User: How can a small helical binder satisfy a surface where aromatic and aliphatic side chains lie among charges of both signs? The target is a PadR N-terminal domain-containing transcription regulator from Actinomycetes.

Target sequence: MSTPFRSSPLALTVLSLLHYRPLHPYGIQRLIRQWGKDTVVNVSQRASLYRTIERLAAAGLIAVRETGRDQLYPERTVYEITKAGRETARRWMLDMLGEPKQEYPEFPAALSHLLLLTPEEIGAALRRRADVLERDLAAMEAAAEEQRKHGLPRITSLEDEYRLAVTAAELRWLESVLADLRDGRLVWSREELMAFAAGVEASDTASAEGAASPQDAASAEGAAPQRT

Starting binder: SKEKKKKFKLLRKLVKALIKKIKIEPKQGKELLDKIDEAEAKGKQPYDGVVAVSDAADEMGTKKTKLLQKVLGDFMFLFADDN

Predicted structure:
């Protein structure tokens, strides 16, 4: 049975840290940064963390520790996890690991509107992105090699393995598109797109009135790419 | 108190192992281990020792001490109140 409080990466992280020990809000923020969790949760805005703590407390998932109240410095008020909080954190972990959710990232959205830009603008922007990802990937690979060399337990680095795998895949895709742009395999113009649309419309009309030869239709649509 | 002493001993063993595996510089390694002894001498909990080591590693700010810091955080469950 789930709670009415909606899960989030930040709420899960707060519950997880309080699962281990009582903490005040400043201590939670510090440990998130020190332990590298800020790669997967956003703690750049302290107000967001405090709101999350308040909502978790209102939901009964955490509570003010009796001996840890600080009336002069509320940021030093010590919280502890409740039984409900422990159960909720576990359920959220299982749900987040097992049930993919749509996240709507910015980059695919931009990719869906490429015709707002020239090929030169697209190529330049994608090259800049690839350069950033190349540096990121190199750093990730160096870190992974250091962990392997030191024999550190793999379970402590699975989020890093995941980020490395996703970054490498994105970079491979970017490089293939950039090569296609450079080598003329990805070329377009407004005129070519209009001609394609007209060809599809003609094919649909022919099918409705009777079959045109599939060979003839395929040959017409298979014409060599044109340069723009 | 006995359980507390066992957990501090475990923490020293863990941090010593991480120092060796990551090849932390000897002076820095000693400073990290001293933080554990300092926390125990002050009557703190073992998880306070974990945080003290993490804070010291953070101040050192090297790639190696940051790696120790991150890995140490994953072992926090060994030093929690409910253990």
């Amino acid at each position: 049975m789930s709670t009415p409080f909606r899960s989030s990466p930040l709420a899960l992280t707060v519950l997880s840290l309080l699962h281990y020990r009582p903490l005040h809000p400043y201590g939670i923020q510090r440990l998130i940064r020190q332990w590298g969790k800020d790669t997967v949760v956003n703690v750049s805005q302290r107000a967001s963390l405090y709101r999350t703590i308040e909502r978790l407390a209102a939901a009964g998932l955490i509570a003010v520790r009796e001996t840890g109240r600080d009336q002069l410095y509320p940021e030093r008020t010590v919280y502890e996890i409740t039984k409900a909080g422990r159960e909720t954190a576990r359920r959220w972990m299982l749900d987040m690991l097992g049930e993919p959710k749509q996240e709507y990232p910015e980059f695919p959205a931009a990719l869906s509107h490429l015709l707002l830009l020239t090929p030169e603008e697209i190529g330049a922007a994608l090259r800049r992105r690839a350069d950033v990802l190349e540096r990121d990937l190199a750093a990730m690979e160096a870190a992974a090699e250091e962990q392997r060399k030191h024999g550190l337990p793999r379970i402590t680095s699975l989020e890093d393995e995941y980020r490395l795998a996703v970054t490498a895949a994105e970079l491979r895709w970017l490089e293939s598109v950039l090569a296609d742009l450079r080598d003329g395999r990805l070329v377009w113009s407004r005129e070519e797109l209009m001609a394609f649309a007209a060809g599809v419309e003609a094919s649909d009309t022919a099918s409705a009135e009777g079959a045109a030869s599939p060979q003839d239709a395929a040959s017409a649509e298979g014409a060599a790419p044109q340069r723009t | 108190s006995k359980e507390k002493k066992k957990k501090f001993k475990l923490l020293r063993k863990l941090v010593k192992a991480l120092i060796k595996k990551i090849k932390i510089e000897p002076k820095q390694g000693k400073e990290l281990l001293d933080k554990i002894d300092e926390a125990e001498a002050k009557g703190k909990q073992p998880y306070d020792g974990v945080v003290a080591v993490s804070d010291a590693a953070d101040e050192m700010g090297t790639k190696k001490t940051k790696l120790l810091q991150k890995v140490l955080g994953d072992f926090m469950f060994l030093f929690a109140d409910d253990n």

Advisor: It has to cover the nonpolar groups while finding partners for the polar ones it shields from water. The structures and binding effects described here are all computed, and would need experiments to confirm them. Each mutant is compared with the parent, meaning the best design so far.

User: What does D55N do in the binder's third helix?

Advisor: Predicted binding is essentially unchanged, so the parent stays. Asp55 forms a salt bridge with target Arg30 and a hydrogen bond to target Gln34. Neutral Asn55 keeps only the hydrogen bond, and binder Ile22 loses contact with target His150. That salt bridge appears dispensable here.

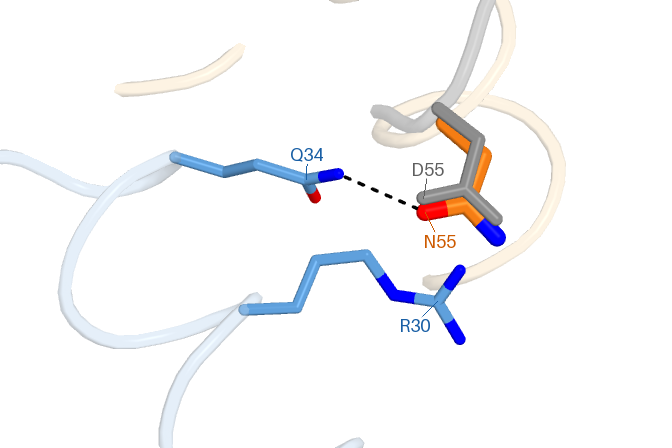
D55N is shown with the old side chain in gray, the new one in orange, and target Arg30 and Gln34 in blue. Each close-up shows one of several predicted models, with close polar atoms joined by dashes; the description keeps to bonds found in a majority of the models.

User: And K21Q, in the first helix?

Advisor: The mutant is about level by the score and is not kept. Gln21 gives up the lysine's packing against target Leu152 but retains the hydrogen bond to target His150. That bond comes from the binder's backbone, which may explain the tolerance.

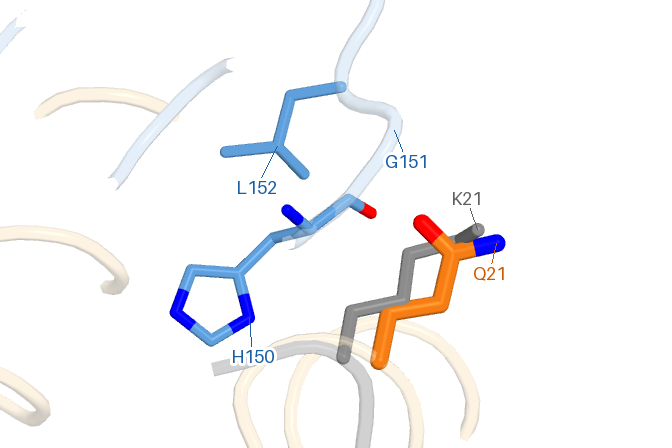
K21Q is shown with target His150, Gly151 and Leu152.

User: What about M76F, in the fourth helix?

Advisor: Predicted binding is reduced. Met76 rests against target Tyr20, Arg21 and Trp35, whereas the mutant cannot be placed reliably on the target. A rigid ring may fit poorly where a flexible chain can bend, so methionine stays.

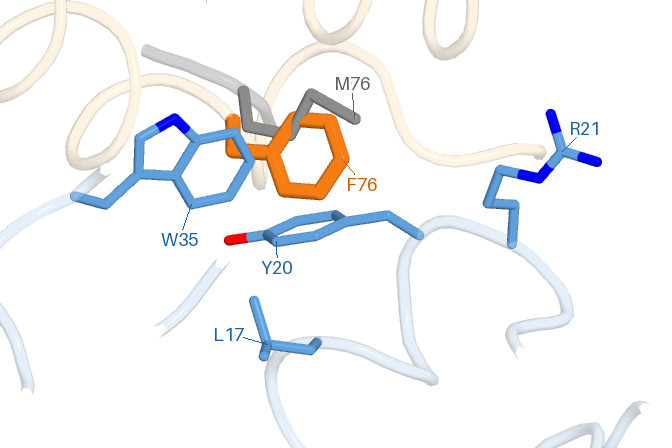
M76F is shown with target Leu17, Tyr20, Arg21 and Trp35.

User: How does L67Q fare on that helix?

Advisor: It is about as likely to bind, by the model, and the parent stands. Leu67 touches target Gln147 and Leu152, while Gln67 touches only Leu152. A strictly nonpolar side chain seems unnecessary here.

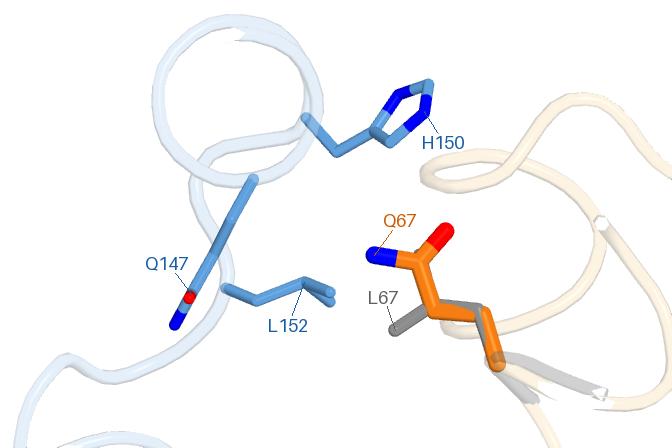
L67Q is shown with target Gln147, His150 and Leu152.

User: What happens with S54N, in the third helix?

Advisor: This swap is predicted to diminish binding and is dropped. The Ser54 hydroxyl hydrogen-bonds to target Gln34 and Trp35. Asparagine may be too long for that arrangement, though the mutant gives no dependable bound structure to check.

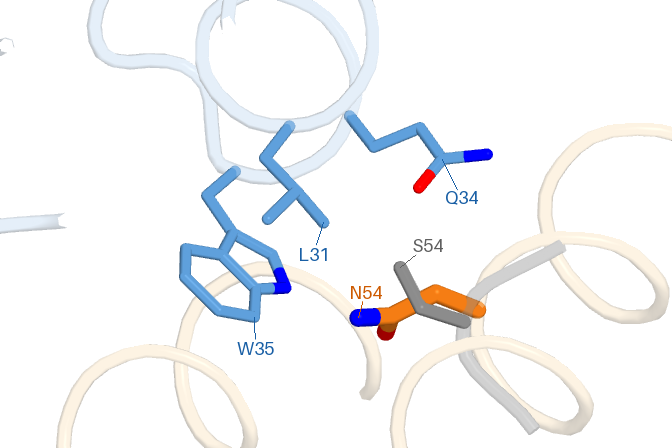
S54N is shown with target Leu31, Gln34 and Trp35.

User: And K70F, in the fourth helix?

Advisor: The mutant is inferior by the score, so lysine remains. Lys70 forms salt bridges with target Glu159 and Asp160. With phenylalanine the binder's placement becomes uncertain, plausibly because an uncharged ring offers those acids no partner.

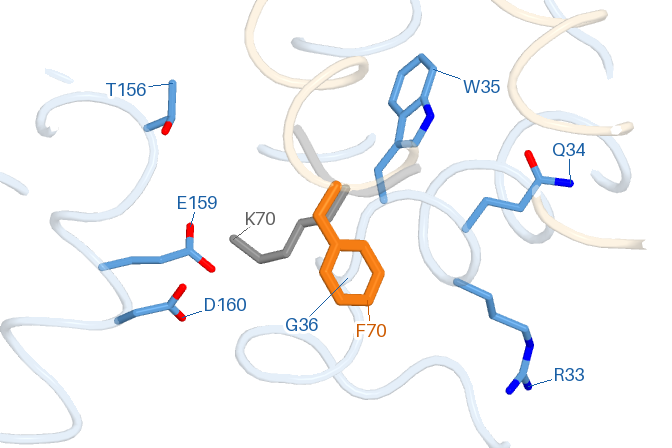
K70F is shown with target Arg33, Gln34, Trp35, Gly36, Thr156, Glu159 and Asp160.

User: What does G73N do, a turn further along?

Advisor: It makes the design less likely to bind, by the model, and is discarded. Gly73 only grazes target Trp35, and no trustworthy complex emerges with asparagine. Having no side chain may be what leaves room for the tryptophan.

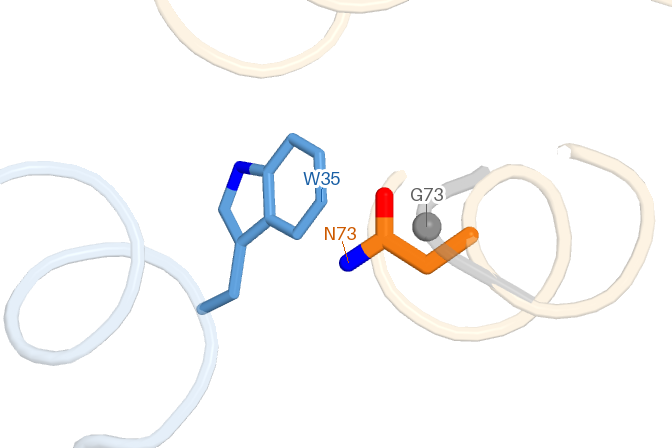
G73N is shown with target Trp35.

User: What about Y47Q, in the third helix?

Advisor: Predicted binding is improved, and this mutant becomes the parent. Gln47 lies against target Arg21 as the tyrosine does, and binder Val51 now reaches that arginine too. The slimmer side chain may let the helix settle more snugly.

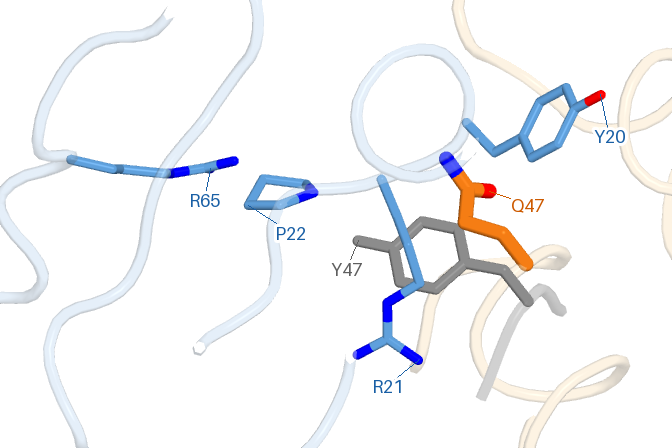
Y47Q is shown with target Tyr20, Arg21, Pro22 and Arg65.

User: How does V50M do on the same helix?

Advisor: It is predicted to diminish binding, so valine stays. Val50 just brushes target Trp35, and Met50 finds no lasting partner. Binder Gln47 gains a hydrogen bond to the backbone of target Tyr20, but binder Val51 and Met76 both lose target Arg21. The longer chain may disturb its neighbours' packing.

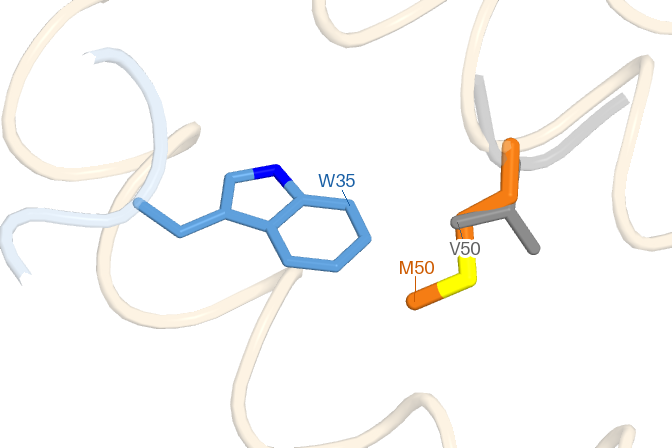
V50M is shown with target Trp35.

User: And K21R, back in the first helix?

Advisor: Predicted binding is about unchanged, and the swap is not carried forward. The binder's new arginine preserves the backbone hydrogen bond to target His150 and adds a bond to the backbone of target Gly151. As with glutamine, the side chain's identity seems to matter little.

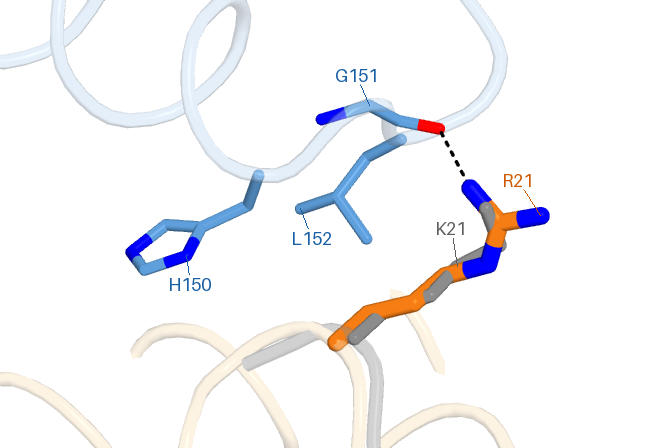
K21R is shown with target His150, Gly151 and Leu152.

User: What does A80W do in the loop after the fourth helix?

Advisor: The mutant is inferior by the score and is set aside. Ala80 touches target Tyr20, and Trp80 adds target His19. Binder Gln47 and Val50 also gain contact with Tyr20, but binder Val51 and Met76 lose target Arg21. V50M shares those losses, which suggests that they may outweigh the gains.

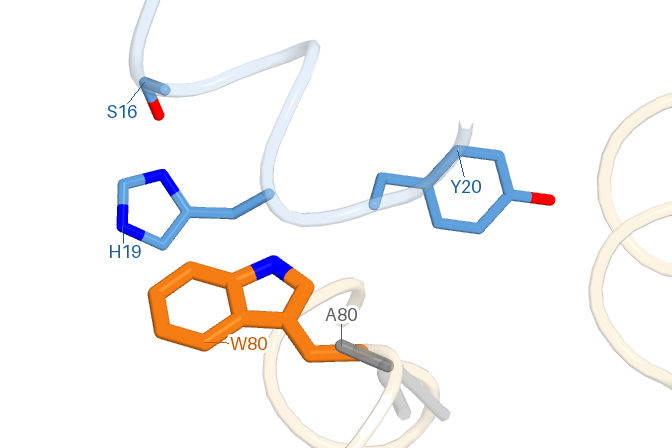
A80W is shown with target Ser16, His19 and Tyr20.

User: What about L67Y, in the fourth helix?

Advisor: Predicted binding is reduced, so leucine stays. In this parent Leu67 touches target Leu152. Tyr67 also reaches target Gln147 and His150, and binder Val71 picks up Leu152. These added contacts do not explain the decline.

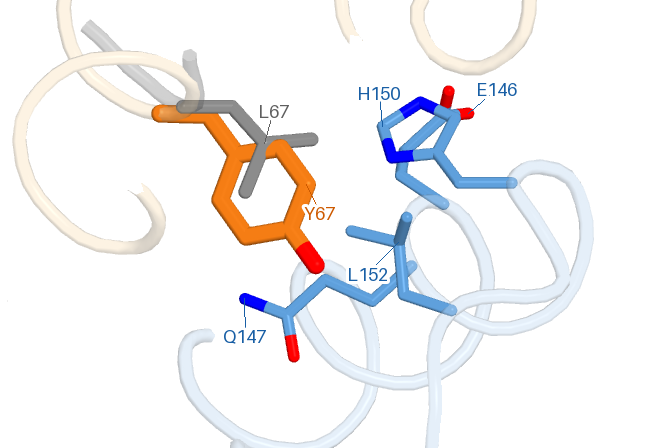
L67Y is shown with target Glu146, Gln147, His150 and Leu152.

User: How does V51E fare in the third helix?

Advisor: It is predicted to boost binding and joins Y47Q in the parent. Val51 simply leans on target Arg21. Glu51 forms salt bridges with target Arg21 and Arg30, hydrogen-bonds to target Tyr20, and packs against that tyrosine and target Leu31. Binder Gln47 gains packing and backbone-mediated hydrogen bonds with Tyr20, although binder Met76 loses Arg21. Glutamate probably suits this spot because its carbon stem can pack while its acidic tip reaches the arginines.

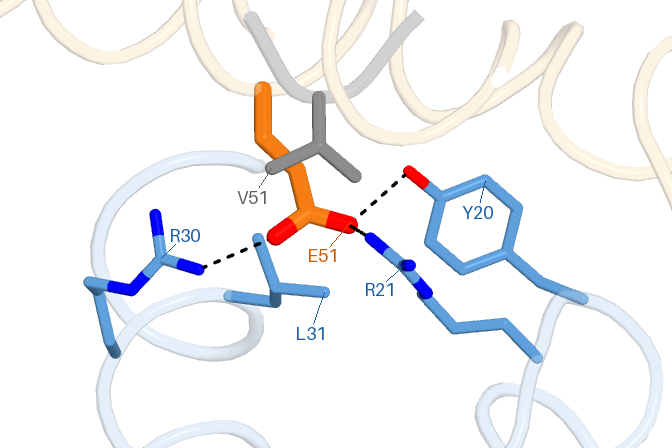
V51E is shown with target Tyr20, Arg21, Arg30 and Leu31.

User: And F77N, in the fourth helix?

Advisor: This mutant is superior by the score and becomes the parent. Phe77 touches target Tyr20 in the starting design but has no consistent partner by this stage. Asn77 lies against target His19 and hydrogen-bonds to the Tyr20 backbone, while binder Ala80 also gains His19. A small amide seems a better match for accessible backbone than a ring with no polar group.

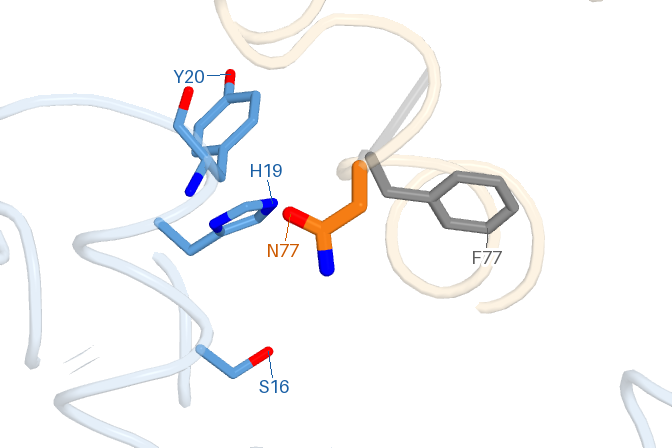
F77N is shown with target Ser16, His19 and Tyr20.

User: What happens with I22F, in the first helix?

Advisor: Predicted binding is sharply reduced, and isoleucine stays. Both side chains touch target His150 and Leu152. Binder Lys21 gains a hydrogen bond to the His150 backbone but loses Leu152, and binder Leu67 loses target Gln147 and Leu152. The larger ring may hold its own place by pushing its neighbours away.

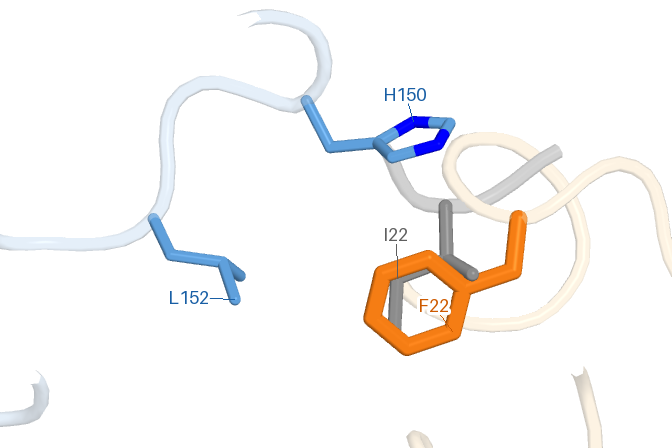
I22F is shown with target His150 and Leu152.

User: What does M76Y do in the fourth helix?

Advisor: The mutant is far less likely to bind, by the model, and is dropped. Like Met76 in this parent, Tyr76 contacts target Ser16, Leu17, Tyr20 and Trp35. It adds a hydrogen bond to Ser16, while binder Asn77 loses target His19. Those changes hardly explain so large a decline, but together with M76F the result suggests that this pocket accommodates an aromatic ring poorly.

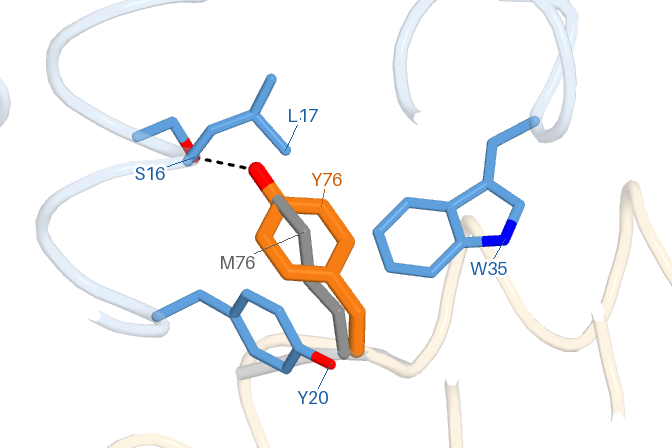
M76Y is shown with target Ser16, Leu17, Tyr20 and Trp35.

User: Which design comes out best overall?

Advisor: The one carrying Y47Q, V51E and F77N. Its predicted binding is greatly improved over the start, and its interface is modelled with confidence.

Final binder: SKEKKKKFKLLRKLVKALIKKIKIEPKQGKELLDKIDEAEAKGKQPQDGVEAVSDAADEMGTKKTKLLQKVLGDFMNLFADDN

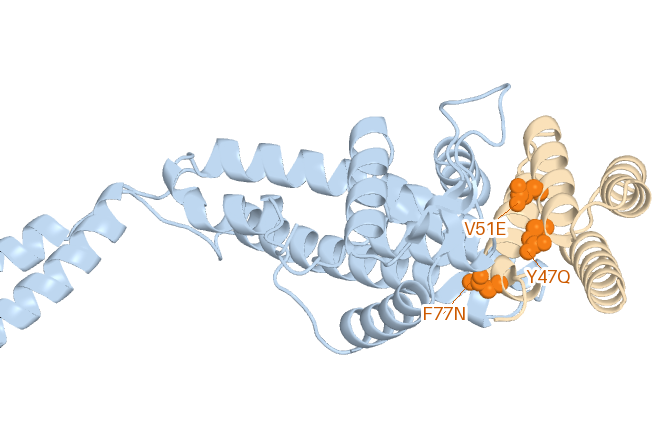
The whole final complex is shown with the target in pale blue, the binder in pale orange, and the side chains that differ from the start as orange spheres.

User: So what does this target want from a binder?

Advisor: The predictions favor a largely polar, acidic face on the third helix. Binder Gln47 and Glu51 engage target Tyr20, while binder Asp48, Glu51 and Asp55 meet the basic patch of target Arg21 and Arg30, though the charge at 55 looks optional in the starting design. Small Ser54 suits target Gln34 and Trp35.

On the binder's fourth helix, they favor flexible Met76 against target Tyr20 and Trp35, polar Asn77 at the Tyr20 backbone, and positive Lys70 beside target Asp160. Binder Asp74 pairs with target Lys37, although no swap tests it or Asp48. Near target Leu152, the model prefers isoleucine to phenylalanine at binder position 22, accepts leucine or glutamine at 67, and tolerates lysine, glutamine or arginine at 21.

They disfavor the aromatic swaps tried at binder positions 22, 67, 70, 76 and 80, and the larger side chains tried at 50, 54 and 73. Predicted binding here gains from well-placed polar groups, and extra bulk can diminish it even while adding contacts.